Mutational analysis of a minibinder against a bacterial GP-PDE domain-containing protein

The target is a bacterial GP-PDE domain-containing protein. Its site consists mostly of loops and includes acidic, basic and aromatic residues.

Target sequence: MLCIGHRGAMGHEPENTLLSVAKALELGVDWIEIDVYAVEGELVVIHDDELDRTTNGTGLVMEQSLAYLRSLDAGKGERIPLLREVFELVDRRVGINVELKGPETAVSTLNFLQPYLAAGWDLRQILLSSFRHDELAIARQHHTEVPLGVLLWDNMEVGIPTAQRLQAASVNPWYEGLTELFVREAHAHGLLVLPYTVNEPDDIARLRGWGVDGVFTNYPERVRDAHRQ

Starting binder, a helical design of 84 residues: MTEEERKKREIIIRFLRRFERLLDYFLKRFEKDPNSEELIKEFKRFVRRFDRLREKLSELLNSGSLEALKKFFEDSTEAFIQFL

All structures and binding effects described here, however plausible, are computed rather than measured. Each variant is compared with the working design, the best so far. Residues belong to the binder unless assigned to the target.

The first variant has alanine in place of Arg14, lysine in place of Glu38 and histidine in place of Phe80. Arg14 pairs with target Asp154 and Glu157, Glu38 pairs with target Arg53, and Phe80 rests on target Trp153. With these mutations, the modelled complex seems more loosely bound. His80 keeps its contact while Ala14 and Lys38 disengage, so the lost salt bridges are a likely cause.

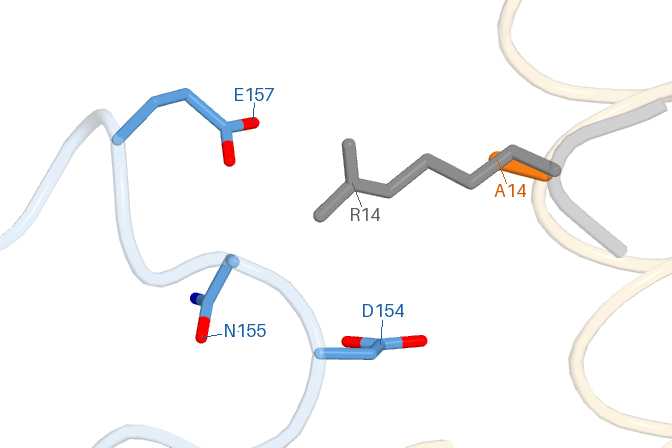
Alanine (orange) in place of Arg14 (gray), with target Asp154, Asn155 and Glu157 (blue). Throughout, dashed lines are the polar contacts of just the one model drawn; some don't hold up in repeat predictions, and the text doesn't count them.

Next come glutamine in place of Arg45, phenylalanine in place of Ile81 and methionine in place of Gln82. Arg45 pairs with the target's acidic loop, Asp48 to Glu50; Ile81 touches target Phe131; and Gln82 hydrogen bonds to target Tyr37 and Asp49. If these mutations are made, predicted binding stays about level, and they are not kept. Gln45 hydrogen bonds to target Asp48 and Phe81 reaches target Trp153, perhaps offsetting the lost polar contacts.

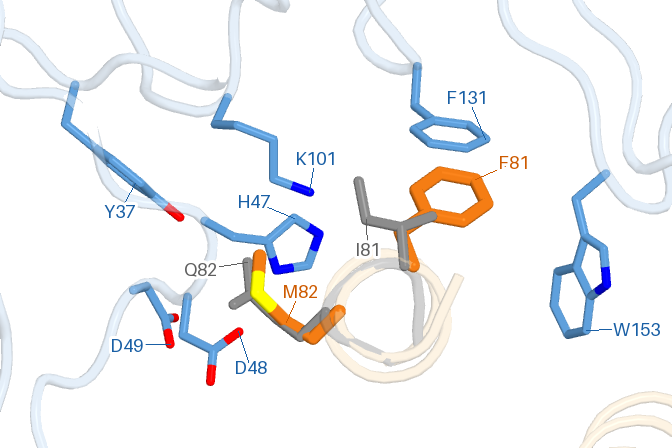
Methionine in place of Gln82 and phenylalanine in place of Ile81, with target Asp48, Asp49, Phe131 and Trp153.

Serine in place of Glu42, which touches target Arg53, accompanies arginine in place of Thr77, which has no steady partner. The predicted consequence is strengthened binding, and this becomes the working design. Ser42 only grazes the target, but Arg77, on helix 3, pairs with target Asp154 and hydrogen bonds to the target's Asn155 and Phe131 backbone. These new bonds plausibly explain the gain.

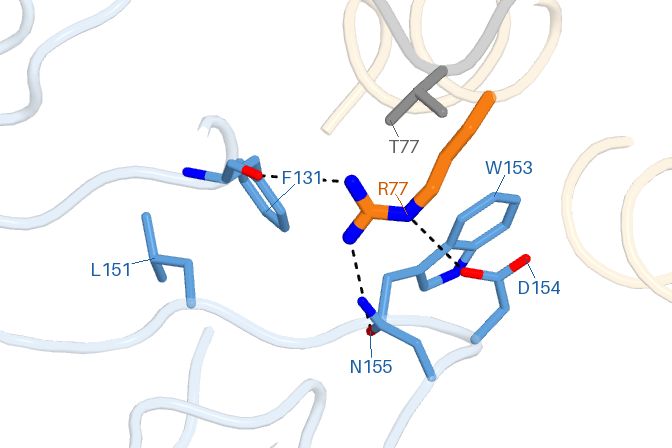
Arginine in place of Thr77, with target Phe131, Asp154 and Asn155.

Isoleucine in place of Arg21 and alanine in place of Ile81 alter residues that both touch target Trp153, along with target Asp154 and Phe131 respectively. This variant is expected to bind more tightly than the working design, and replaces it. Ile21 lies against target Trp153 and Trp174, Ala81 keeps its aromatic neighbours, and the Arg77 backbone now hydrogen bonds to target Trp153. Nonpolar isoleucine may suit the tryptophans, while alanine may let helix 3 settle closer.

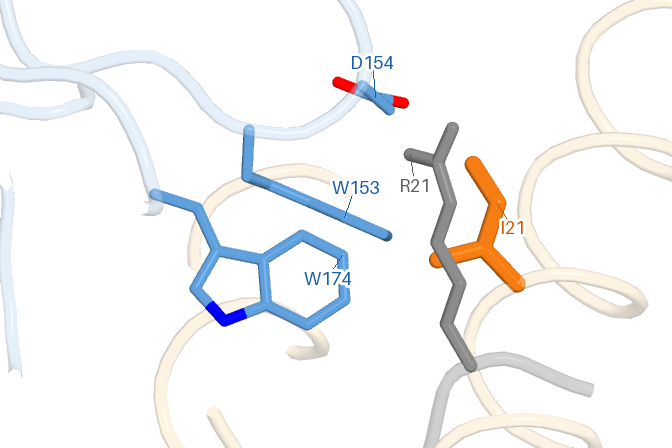
Isoleucine in place of Arg21, with target Trp153, Asp154 and Trp174.

Lysine in place of Arg18 and tyrosine in place of Arg77 change arginines that each touch target Trp153 and pair with target Asp154. With both, the modelled complex seems more loosely bound. Lys18 preserves its salt bridge, whereas Tyr77 packs and hydrogen bonds but has no charge to offer the aspartate, which may account for the loss.

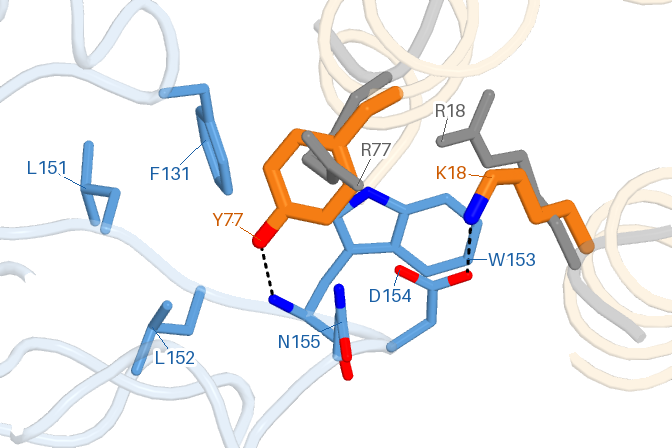
Tyrosine in place of Arg77 and lysine in place of Arg18, with target Phe131, Trp153 and Asp154.

Another variant has alanine in place of Arg18, a partner of target Asp154, and methionine in place of Ala81, which sits against target Phe131 and Trp153. If these mutations are made, predicted binding falls sharply. Both residues still touch target Trp153, but the Arg18 salt bridge and the Arg77 backbone hydrogen bond disappear. Methionine may be too bulky for a close fit.

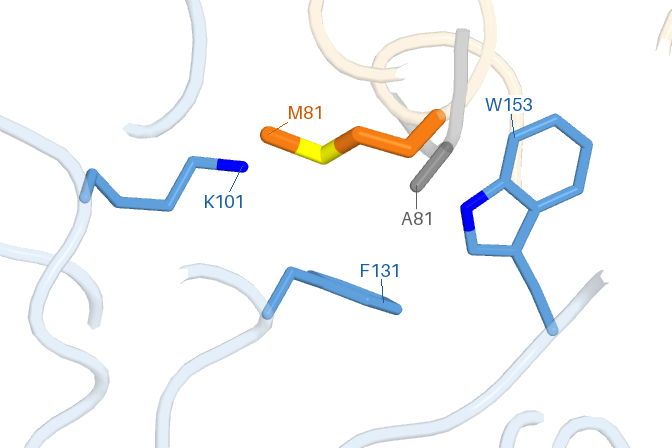
Methionine in place of Ala81, with target Lys101, Phe131 and Trp153.

On helix 1, glycine in place of Leu22 and glutamate in place of Arg29 alter a contact with target Trp153 and a salt bridge to target Glu176, respectively. The computed consequence is weakened binding. Neither new residue engages the target. Glycine offers no side chain and may loosen the helix, while glutamate cannot pair with another acid.

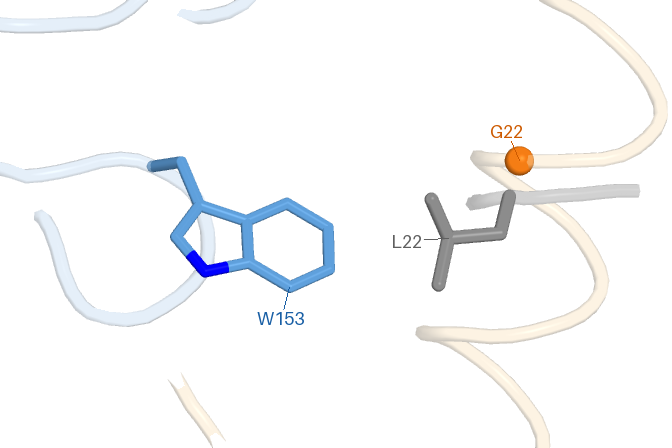
Glycine in place of Leu22, with target Trp153.

Leucine in place of Arg45, which pairs with target Asp48 and Glu50, comes with histidine in place of Ala81, beside target Phe131 and Trp153. This variant is expected to bind far less tightly than the working design. Leu45 shifts to target Asp52 and Arg53, without salt bridges. His81 hydrogen bonds to target Tyr196, yet Arg77 again loses its backbone bond, suggesting crowding.

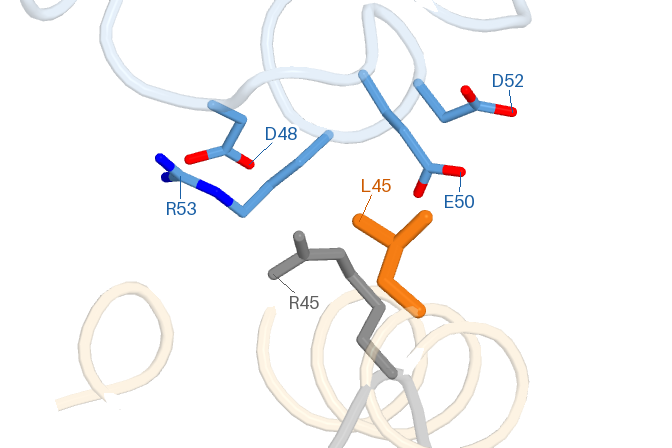
Leucine in place of Arg45, with target Asp48, Glu50, Asp52 and Arg53.

Histidine in place of Arg45, tyrosine in place of Arg77 and isoleucine in place of Ala81 revisit contacts with the target's acidic loop, Asp154 and Phe131, respectively. With these, the modelled complex seems more loosely bound. His45 touches target Asp52 and Arg53, and Tyr77 and Ile81 both meet target Phe131 and Trp153. This packing apparently does not make up for the arginines' salt bridges.

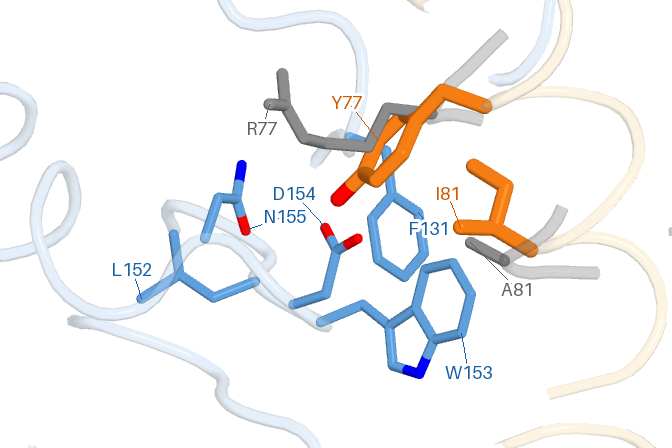
Tyrosine in place of Arg77 and isoleucine in place of Ala81, with target Phe131, Trp153 and Asn155.

The next variant has tryptophan in place of Leu22, lysine in place of Arg45 and tryptophan in place of Glu78. The old residues meet the target's Trp153, acidic loop and Arg132, respectively. If these mutations are made, predicted binding drops steeply. Trp22 keeps its contact and Lys45 still pairs with the loop, but Trp78 merely leans on target Arg132. The lost glutamate salt bridge and the added bulk are both possible causes.

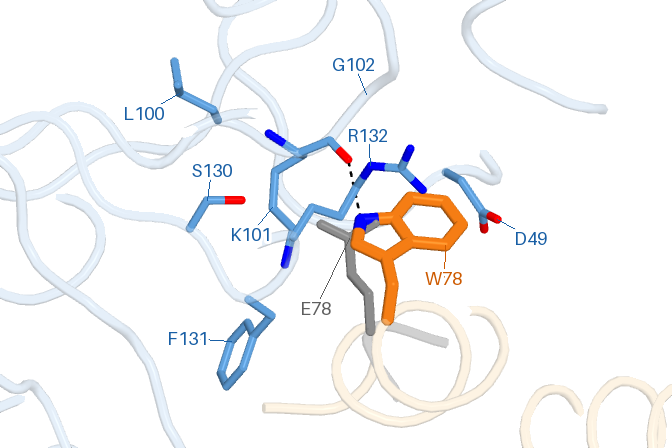
Tryptophan in place of Glu78, with target Lys101, Phe131 and Arg132.

Tryptophan in place of Arg18, which pairs with target Asp154, accompanies histidine in place of Phe73, which only brushes that aspartate. The predicted consequence is roughly preserved binding, and the working design stands. His73 makes no lasting contact, while Trp18 covers target Trp153 and hydrogen bonds to target Asp154. Position 18 thus seems not to need a charge.

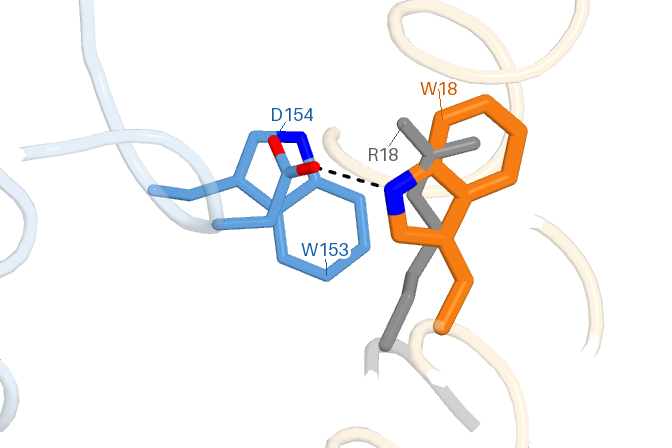
Tryptophan in place of Arg18, with target Trp153 and Asp154.

Leucine in place of Ala81 and valine in place of Leu84 change residues touching target Trp153, plus target Phe131 and Trp174 respectively. This variant is expected to bind much less tightly than the working design. Val84 gains other contacts but leaves target Trp174. Leu81 keeps its neighbours, but Arg77 loses its hold on target Trp153, again consistent with crowding at position 81.

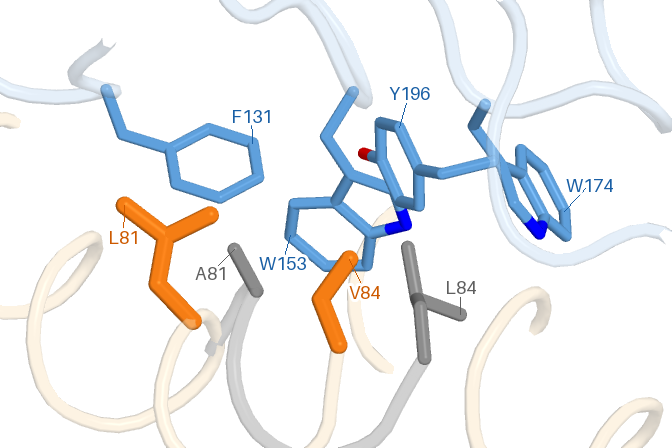
Valine in place of Leu84 and leucine in place of Ala81, with target Phe131, Trp153, Trp174 and Tyr196.

Valine in place of Ala81, against target Phe131 and Trp153, is combined with histidine in place of Gln82, now against target His47. With this pair, the modelled complex seems more loosely bound. Val81 reaches target Tyr196 and His82 hydrogen bonds to target Asp48, but the Arg77 backbone bond is lost. Even valine may be too large.

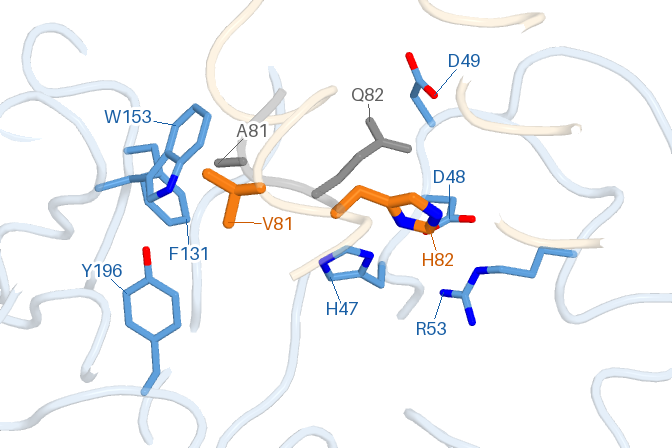
Histidine in place of Gln82 and valine in place of Ala81, with target His47, Asp48, Phe131 and Tyr196.

Methionine in place of Lys32, which skims target Glu200, comes with aspartate in place of Phe80, which rests on target Trp153. If both are introduced, predicted binding goes down. Met32 has no steady partner, and Asp80 stays against the tryptophan, where a carboxylate probably serves less well than an aromatic ring.

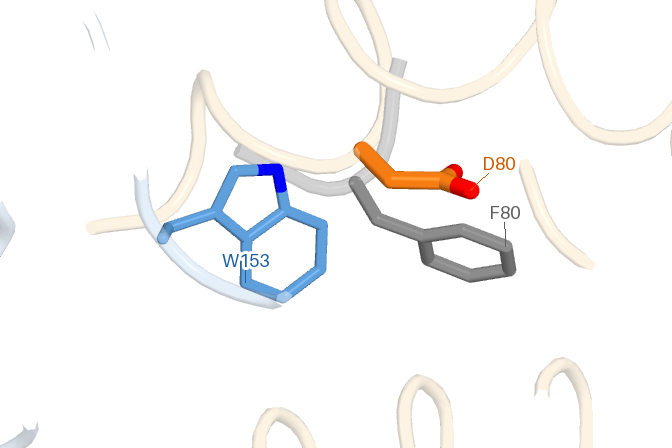
Aspartate in place of Phe80, with target Trp153.

Methionine in place of Arg18 and asparagine in place of Gln82 alter the partners of target Asp154 and His47, respectively. The computed consequence is strengthened binding, and both mutations enter the working design. Met18 lies along target Trp153 and Asp154, while Asn82 retains target His47 and adds a hydrogen bond to target Lys101. Asp75 also pairs with target Arg132. Together these contacts appear to outweigh the lost Arg18 salt bridge.

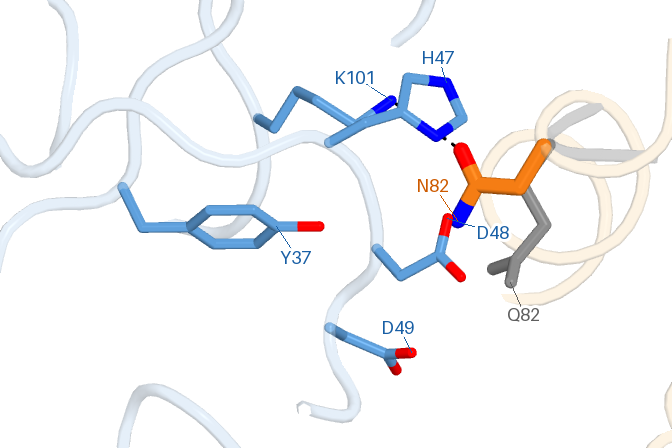
Asparagine in place of Gln82, with target His47 and Lys101.

Tyrosine in place of Asp75 and leucine in place of Arg77 change residues that form salt bridges with target Arg132 and Asp154, respectively. This variant is expected to bind less tightly than the working design. Tyr75 disengages, while Leu77 keeps the packing and backbone hydrogen bond, pointing to the missing charges as the likely cost.

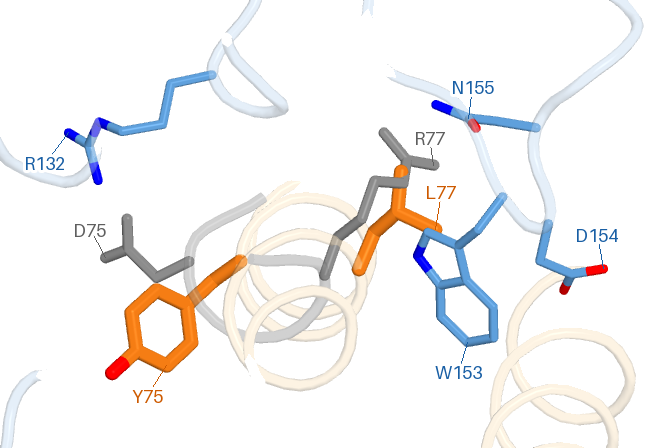
Leucine in place of Arg77 and tyrosine in place of Asp75, with target Arg132, Trp153 and Asp154.

A further variant has lysine in place of Arg49, valine in place of Asn62 and glutamine in place of Ala79. Of these, only Arg49 has steady partners, target Asp49 and Glu50. With these mutations, the modelled complex seems more tightly bound, and all are carried forward. Lys49 keeps the salt bridges, Val62 stays off the interface, and Gln79 meets target Asp49. That contact may help, though its effect is not isolated.

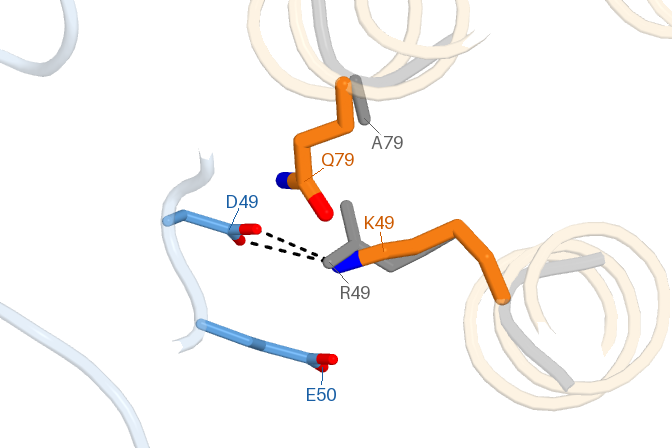
Lysine in place of Arg49 and glutamine in place of Ala79, with target Asp49 and Glu50.

Threonine in place of Leu39 and arginine in place of Lys44 change helix 2 residues with no lasting target contact. If these mutations are made, predicted binding stays about the same, and they are not kept. Neither new residue engages the target, which fits the result.

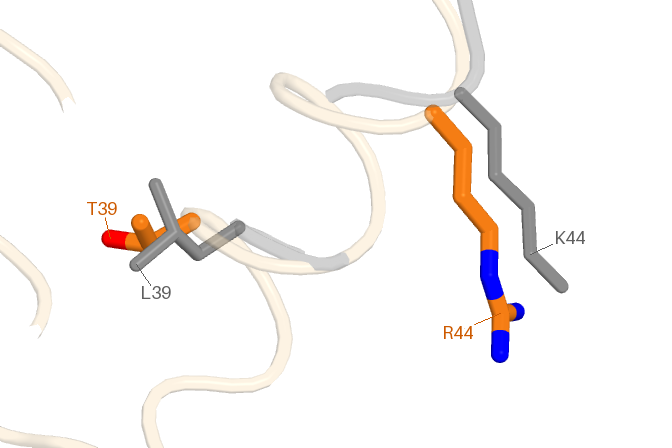
Threonine in place of Leu39 and arginine in place of Lys44, with no target residue close enough to draw.

The best design carries Met18, Ile21, Ser42, Lys49, Val62, Arg77, Gln79, Ala81 and Asn82. Its interface is confidently modelled, and it is predicted to bind far better than the starting binder.

Final sequence: MTEEERKKREIIIRFLRMFEILLDYFLKRFEKDPNSEELIKSFKRFVRKFDRLREKLSELLVSGSLEALKKFFEDSREQFANFL

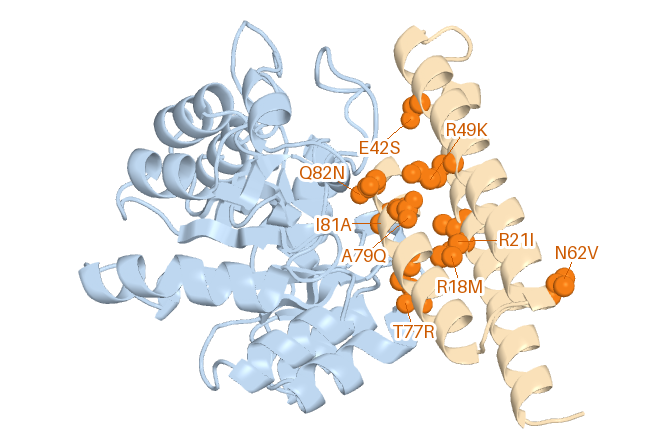
The final complex, with the target pale blue, the binder pale orange and the mutated side chains as orange spheres.

The predictions favor nonpolar cover for target Phe131, Trp153 and Trp174, supplied by binder Met18, Ile21, Leu22, Phe80 and Leu84, with a small alanine at position 81. Around this patch they favor complementary charges: Arg14 and Arg77 for target Asp154, Arg29 for target Glu176, Asp75 and Glu78 for target Arg132, and basic residues facing the target's acidic loop. Asn82 adds a short polar side chain for target Lys101. They disfavor enlarging Ala81, removing the charge at position 77 or 78, and placing glycine at 22 or aspartate at 80. Because every variant combines mutations, each of these preferences remains an inference.